# Fitting a minibinder to an NTF2 fold immunity protein

How can a binder cover aromatic and aliphatic side chains while also satisfying the charges beside them? That is the problem posed by this largely helical site on an NTF2 fold immunity protein domain-containing protein from Idiomarina, where glutamates, aspartates and arginines lie among nonpolar residues.

Target sequence: MGQETSHETQSKMHAALSFYYAIYREDDLDAAKHFASERLSQLIEHYGSVSAVQRYVLNRYFDRVEISIDPSSFKQYLNRDDEQRVTLVFDGSYDGEMVKDRRDIVLVKEKNLWRVDQILDPRYRP

Starting minibinder, 86 residues: ESELARAIKKLAKVTKDKKLIKVLKKAAKDLPNMDLKELKKLREAVMKRLKHDKDPKVRLAWRQFYIRYYALEYVMREEKKARAAQ

Structure prediction before any mutation:
């Protein structure tokens, strides 16, 4: 019905969710690399564990998390054929405490597949 | 037939894991009636058995399964939230 916006938007959303849940739900670095760009895959391999990736690449731990994509972020950022910045919304918990977060990421198209390329630092925006 | 059902059938055709093939064939039949909890159990069974499988054909089919699973889970979660808001 009105649940999907476009094929490309769905592909970007699916890649982002698959990458993050490979880390937070599956505890599986090899799975995460399938949804990551070559550059991000090498960084993930360097750290070598899901825990280290959560700490040093994602900068957020979760015991449980649900992830959404802010749909307005598809229109908010620069329009490029092979690159898309989107905002993710995290709602979960860690160590018994509720954790909510927002994080911008960059997706790139490599070999005709959308992949997570960069997790951006939280930034104050004037 | 849903996108996830097609991914399940494709995975069943390429894996050599006979126990997983049985699980996948049953899941493809049961899929229209599965809730989120049952879908999570299917995901766990698939991921656990295929986590380290290096066969390129299996990895490709697994990627399609993985993507379609989380796409469906997201839709079901969002529909639940929308109904609760009404």
């Amino acid at each position: 019905m009105g649940q999907e916006t476009s094929h490309e938007t769905q592909s970007k959303m699916h890649a982002a969710l698959s990458f993050y849940y490979a880390i937070y739900r599956e505890d599986d670095l090899d799975a995460a690399k399938h949804f990551a760009s070559e550059r991000l895959s090498q960084l993930i391999e360097h750290y070598g564990s899901v825990s280290a990736v959560q700490r040093y690449v994602l900068n957020r731990y979760f015991d449980r998390v649900e992830i959404s994509i802010d749909p307005s972020s598809f229109k908010q950022y620069l329009n490029r054929d092979d690159e898309q910045r989107v905002t993710l919304v995290f709602d979960g918990s860690y160590d018994g405490e509720m954790v909510k977060d927002r994080r911008d990421i960059v997706l790139v198209k490599e070999k005709n597949l959308w992949r997570v390329d960069q997790i951006l630092d939280p930034r104050y925006r004037p | 037939e849903s996108e996830l059902a097609r991914a399940i059938k494709k995975l069943a055709k390429v894996t050599k894991d006979k126990k997983l093939i049985k699980v996948l064939k049953k899941a493809a039949k049961d899929l229209p009636n599965m809730d989120l909890k049952e879908l999570k159990k299917l995901r766990e069974a698939v991921m656990k058995r295929l986590k380290h499988d290096k066969d390129p054909k299996v990895r490709l089919a697994w990627r399609q399964f993985y993507i379609r699973y989380y796409a469906l889970e997201y839709v079901m979660r969002e529909e639940k939230k929308a109904r609760a808001a009404q």

Every structure and every effect on binding described here comes from computation, not experiment. Each trial makes substitutions in the parent, the best design so far, and is compared with it. Target residues are always marked as such; all others belong to the binder.

## Trial 1

What does M47F, which puts an aromatic ring on helix 3, do?

Result: It is predicted to destabilize the complex, so the parent stays. M47 only grazes target E26, and the variant cannot be placed reliably on the target. A rigid, nonpolar ring may fit poorly beside that carboxylate.

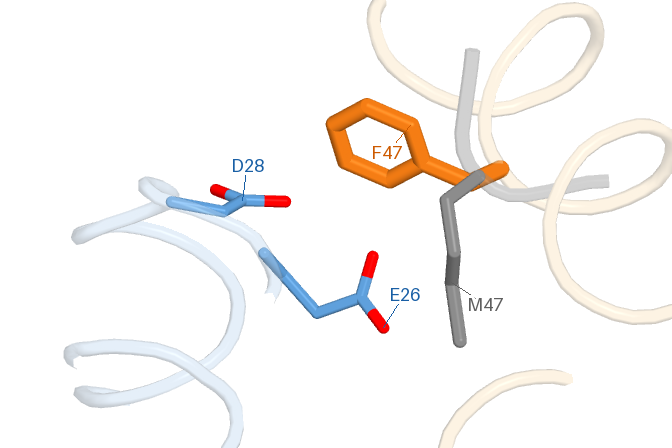
M47F near target E26 and D28, with the old side chain gray, the new one orange and target residues blue. Each close-up shows one of several predicted models, with close polar atoms joined by dashes; some don't hold up in repeat predictions, and the text doesn't count them.

## Trial 2

What happens when E73R reverses a charge on helix 4?

Result: The reversal is predicted to destabilize the complex and is dropped. E73 forms a salt bridge with target R25, whereas the variant's position is uncertain. Arginine probably turns that attraction into repulsion.

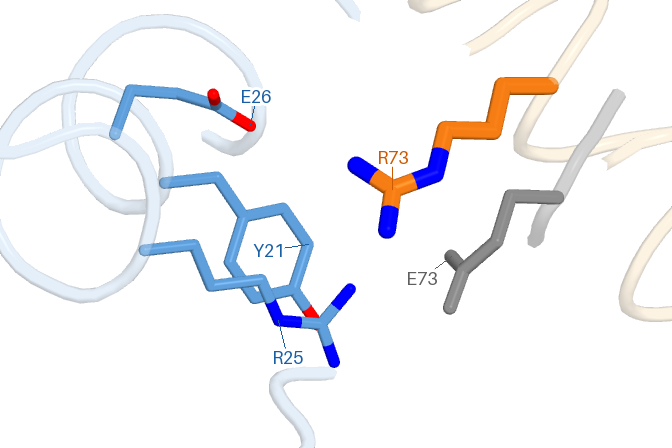
E73R with target Y21, R25 and E26.

## Trial 3

How does a small polar side chain fare on helix 3, with M47S?

Result: Serine is predicted to stabilize the complex, and this variant becomes the parent. S47 hydrogen-bonds to target E26, which methionine merely brushes, so a short donor seems to suit the carboxylate. Elsewhere, K81 gains a hydrogen bond to target S68, R63 leaves target F35, and R43 approaches the similarly charged target R25.

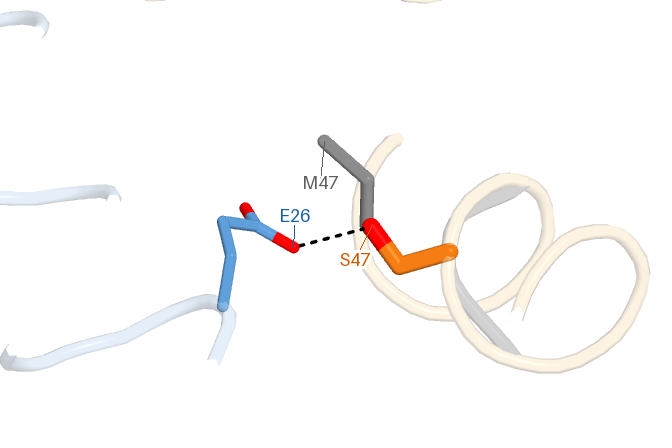
M47S beside target E26, with the old binder laid onto the new pose.

## Trial 4

What follows from replacing two helix 4 tyrosines, Y70H/Y74L?

Result: The pair is predicted to destabilize the complex greatly and is discarded. Y70 rests against target Y21 and R25 and hydrogen-bonds to target E26. Y74 covers target M13, L17 and S68 and bonds to the backbone of target I69. The variant has no dependable pose. Smaller side chains may fail to span these contacts, though the two effects cannot be separated.

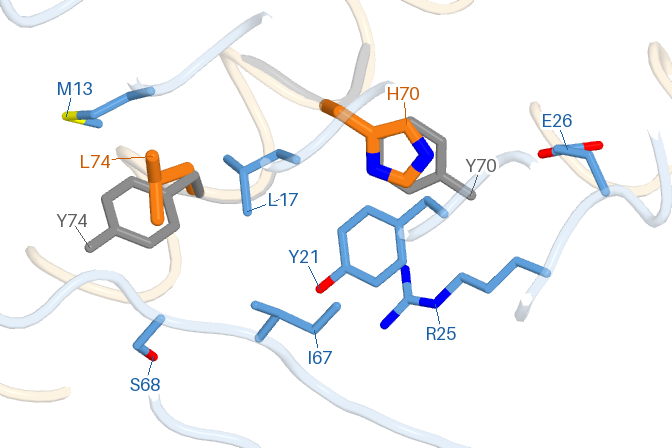
Y70H/Y74L laid onto the parent's pose, with target residues including M13, L17, Y21, R25 and E26.

## Trial 5

How does the complex respond to R63K/E78T on helix 4?

Result: These substitutions are predicted to destabilize it, and neither is kept. K63 retains arginine's packing against target H34 and adds a salt bridge to target D30, while T78 gives up a faint contact with target S68. W62 also loses target A31, and K81 its bond to target S68. Such losses may outweigh the new bridge.

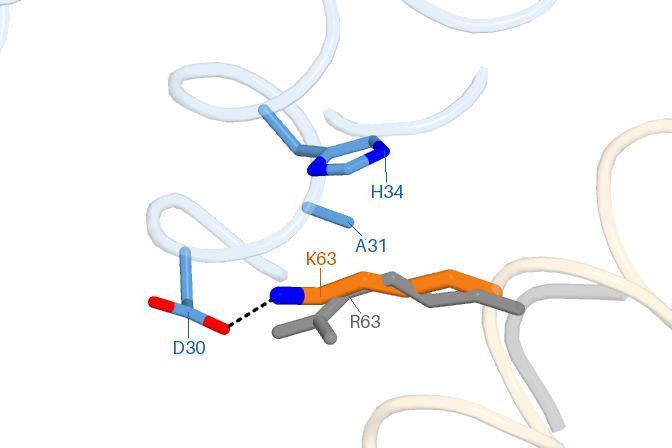
R63K with target D30, A31 and H34.

## Trial 6

What does shortening two helix 4 side chains, I67S/R77V, do?

Result: Predicted stability is about the same, and the parent stays. S67 still lies against target F35 and adds a hydrogen bond to target S18. V77 loses arginine's salt bridge to target E66 and its bond to the backbone of target I67. Gain and loss may cancel, or both may be small.

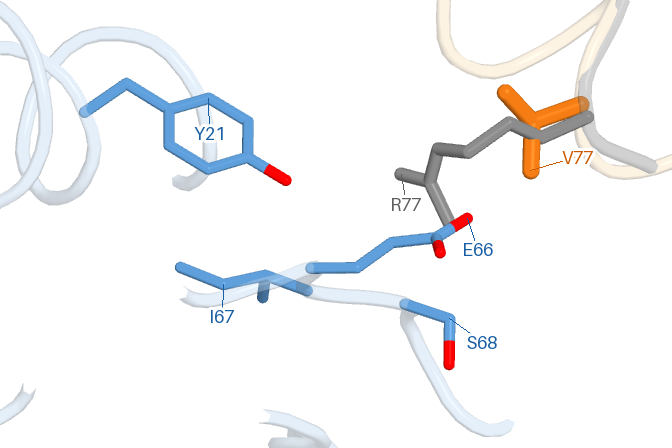
R77V with target Y21, E66, I67 and S68.

## Trial 7

What if Y66F/A71Q removes a hydroxyl and adds an amide on helix 4?

Result: The combination is predicted to destabilize the complex strongly and is set aside. F66 keeps the ring's packing but loses hydrogen bonds to the backbone of target S18 and A22. Q71 touches target H14, as alanine does, and adds a hydrogen bond to it. The missing hydroxyl is a plausible cause, but glutamine could contribute.

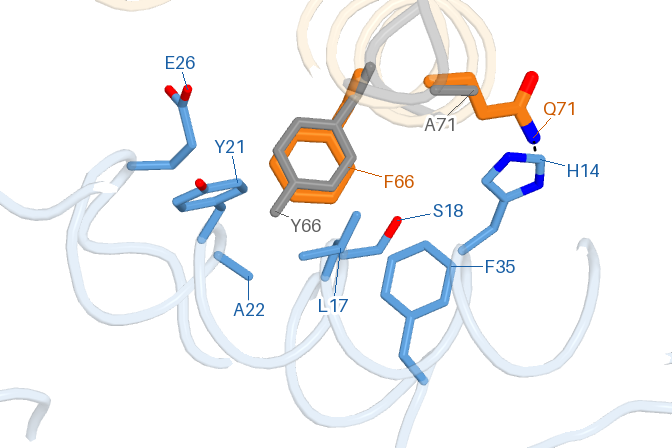
Y66F/A71Q among target residues including H14, S18, A22 and F35.

## Trial 8

How does R63Y, trading a charge for a ring on helix 4, fare?

Result: Tyrosine is predicted to stabilize the complex and is carried forward. R63 packs against target H34, while Y63 reaches target A31 too, which W62 relinquishes. A broad ring probably covers this patch better. In addition, I67 settles against target H14, and R43 moves away from target R25 and packs against target E26.

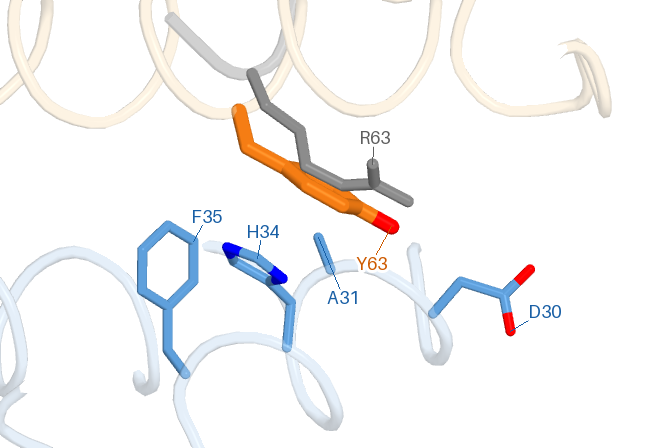
R63Y with target D30, A31, H34 and F35.

## Trial 9

What happens with branched aliphatic side chains on helix 4, Y63I/Y70V?

Result: They are predicted to destabilize the complex severely, so both tyrosines stay. In the parent, Y63 covers target A31 and H34, and Y70 engages target Y21, R25 and E26. No reliable arrangement emerges for the variant. Hydrophobicity alone may not replace tyrosine's reach, flat face and hydroxyl.

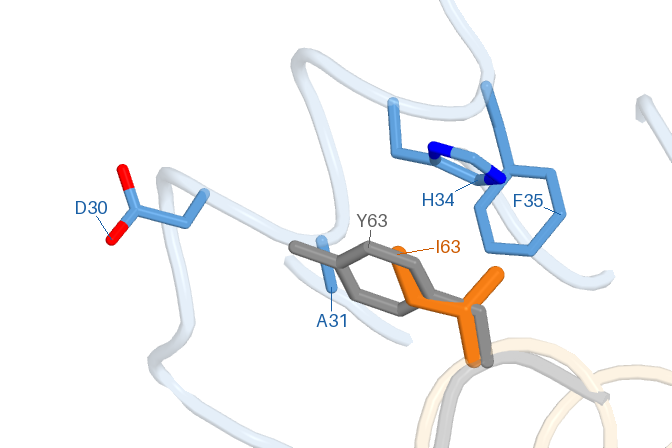
Y63I laid onto the parent's pose, near target D30, A31, H34 and F35.

## Trial 10

What does trimming a helix 4 side chain to a methyl group, I67A, change?

Result: Predicted stability hardly moves, and I67 is retained. A67 keeps contact with target F35 but loses target H14. Y63 now also meets target F35, which may compensate.

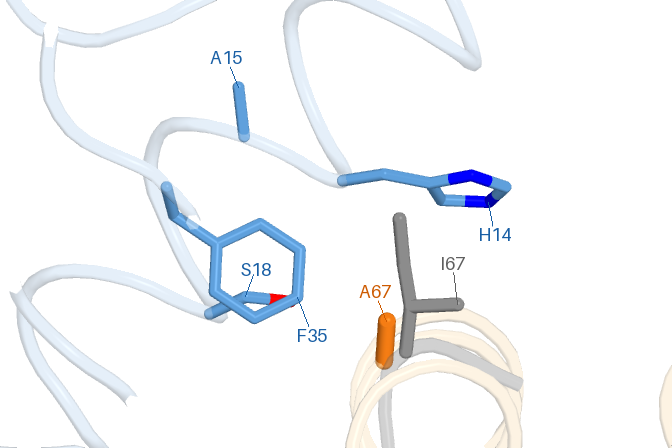
I67A with target H14, A15, S18 and F35.

## Trial 11

How does the charge reversal R43E on helix 3 turn out?

Result: It is predicted to destabilize the complex greatly, and the parent stands. R43 packs against target E26 and forms a salt bridge with it. E43 finds no lasting partner, and the binder sits differently, plausibly because the two carboxylates repel.

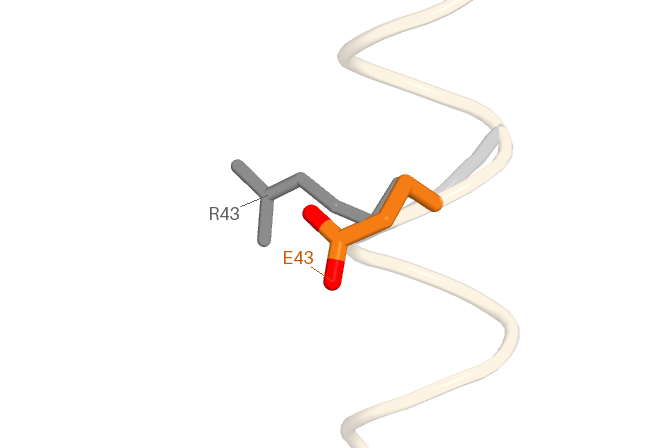
R43E, with the old binder laid onto the new pose and no target residue close enough to draw.

## Trial 12

What if W62K/Y74R exchanges two helix 4 aromatics for positive charges?

Result: The exchange is predicted to stabilize the complex, giving a new parent. W62 skims target E26 and D28, and K62 only the latter. R74 leaves tyrosine's patch around target M13 and L17 to lie against target E66. The binder shifts: R59 trades a salt bridge with target D28 for packing against target H34 and F35, and the L60 backbone bonds to target H14. Positive charges may suit their acidic neighbors, but neither substitution can be credited alone.

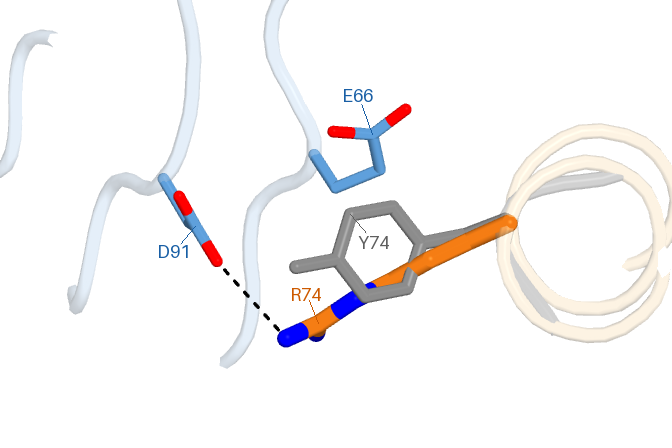
Y74R with target E66 and D91, the old binder laid onto the new pose.

## Trial 13

What comes of adding a ring and reversing a charge on helix 4, A71Y/R77E?

Result: Together they are predicted to stabilize the complex, and both are kept. R77 bridges to target E66 but lies near the positive target R64, with which E77 instead forms a salt bridge. Neither A71 nor Y71 touches the target consistently. Better charge matching is therefore the likelier explanation, although R77E is not tested alone.

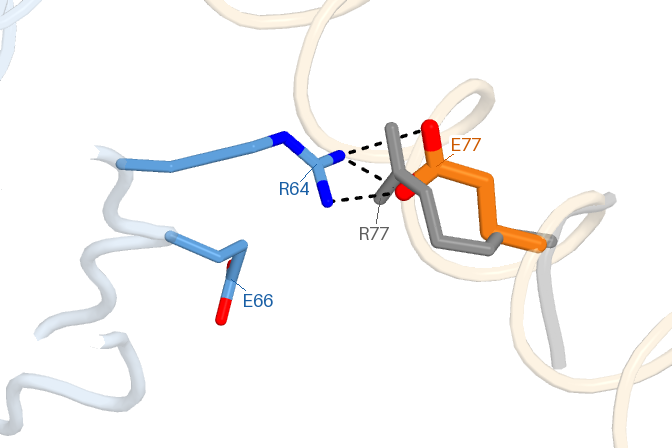
R77E with target R64 and E66.

## Trial 14

How do new charges on helices 3 and 4, S47R/L60E, affect the complex?

Result: They are predicted to destabilize it sharply and are dropped. R47 rests against target E26 without serine's hydrogen bond. E60 loses leucine's packing and backbone bond to target H14, and only grazes target H34. The binder shifts, and R59 loses target A31 and H34. A new salt bridge from K51 to target D27 apparently cannot repay these losses.

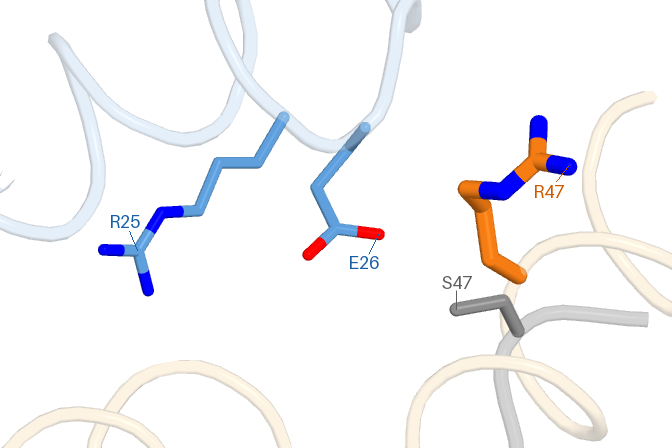
S47R with target R25 and E26.

## Trial 15

What does K40D, a charge reversal on helix 3, do?

Result: The complex is predicted to be about as stable as before, so K40 stays. Neither side chain holds a contact with the target, which probably explains the indifference.

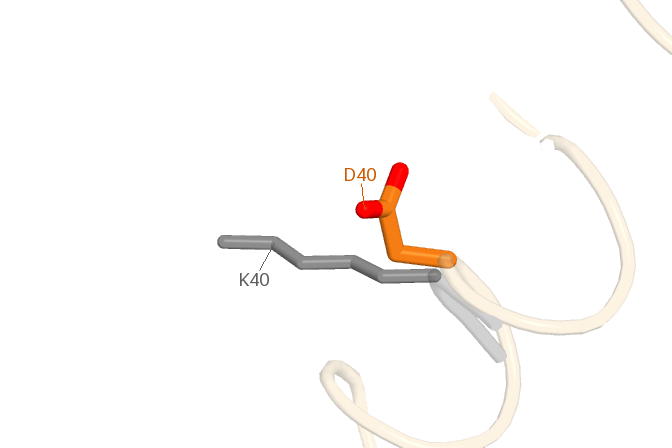
K40D, with no target residue near enough to draw.

## Trial 16

What happens when Y63T puts a smaller hydroxyl-bearing residue on helix 4?

Result: Threonine is predicted to destabilize the complex greatly and is not kept. In this parent, Y63 nestles among target S18, A22, E26, A31 and F35 and hydrogen-bonds to target D28. The variant cannot be positioned with confidence. Threonine is probably too short to fill that space or reach the aspartate.

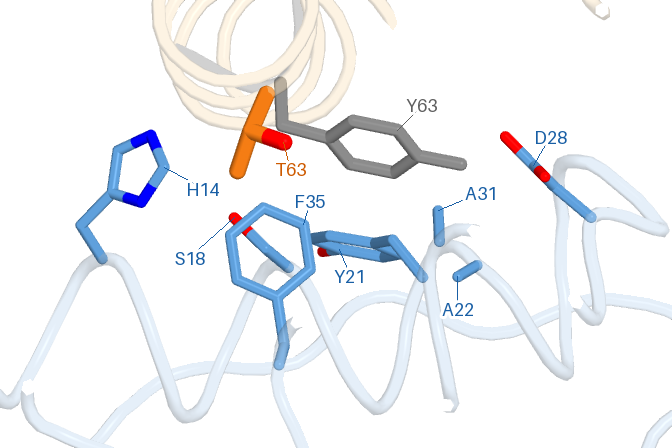
Y63T laid onto the parent's pose, with target residues including S18, A22, D28, A31 and F35.

## Trial 17

How does neutralizing a loop residue, K54Q, turn out?

Result: Predicted stability is essentially unchanged, and the parent remains. The salt bridge from K54 to target D30 becomes a glancing contact. That bridge seems to contribute little, perhaps because water competes for both charges.

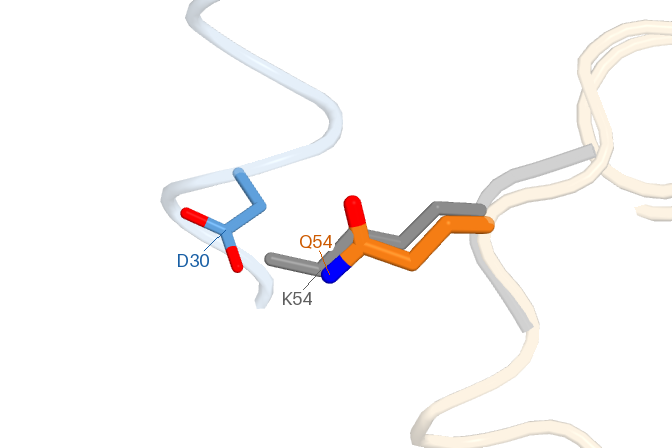
K54Q beside target D30.

## What this target wants from a binder

The best design is the variant from trial 13, carrying M47S/W62K/R63Y/A71Y/Y74R/R77E. Its interface is modelled with confidence, and its complex is predicted to be far more stable than the starting one.

Final sequence: ESELARAIKKLAKVTKDKKLIKVLKKAAKDLPNMDLKELKKLREAVSKRLKHDKDPKVRLAKYQFYIRYYYLERVMEEEKKARAAQ

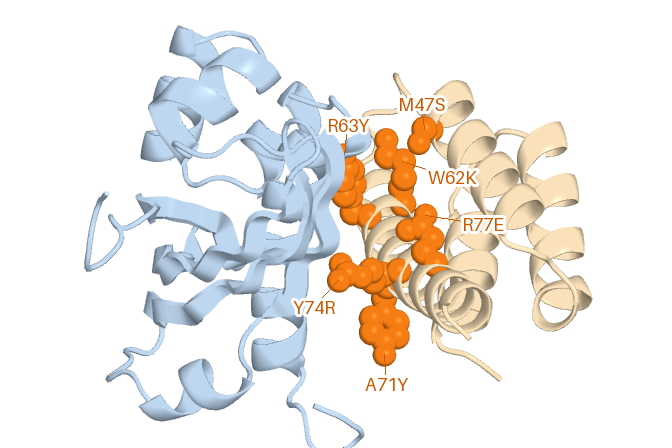
The whole final complex, with the target pale blue, the binder pale orange and side chains that differ from the start as orange spheres.

The predictions favor tyrosines on helix 4 that both pack and hydrogen-bond. Y63, which covers the patch around target A22, A31 and F35, has the clearest support. Y66 and Y70 both bond to target E26 in the final model, though their evidence comes from paired substitutions. L60, Q64 and I67 pack around target H14.

Around these, the predictions favor locally matched polar groups: positive R43 and small, hydrogen-bonding S47 at target E26, acidic E73 at target R25 and R64, and acidic E77 at target R64. Positive K62 and R74 pair with target D28 and D91, respectively.

Positions 40, 54 and 67 tolerate the substitutions tried. The changes to avoid, by these predictions, are bulk at position 47, charge reversal at 43 or 73, and loss of the tyrosines at 63, 66 and 70.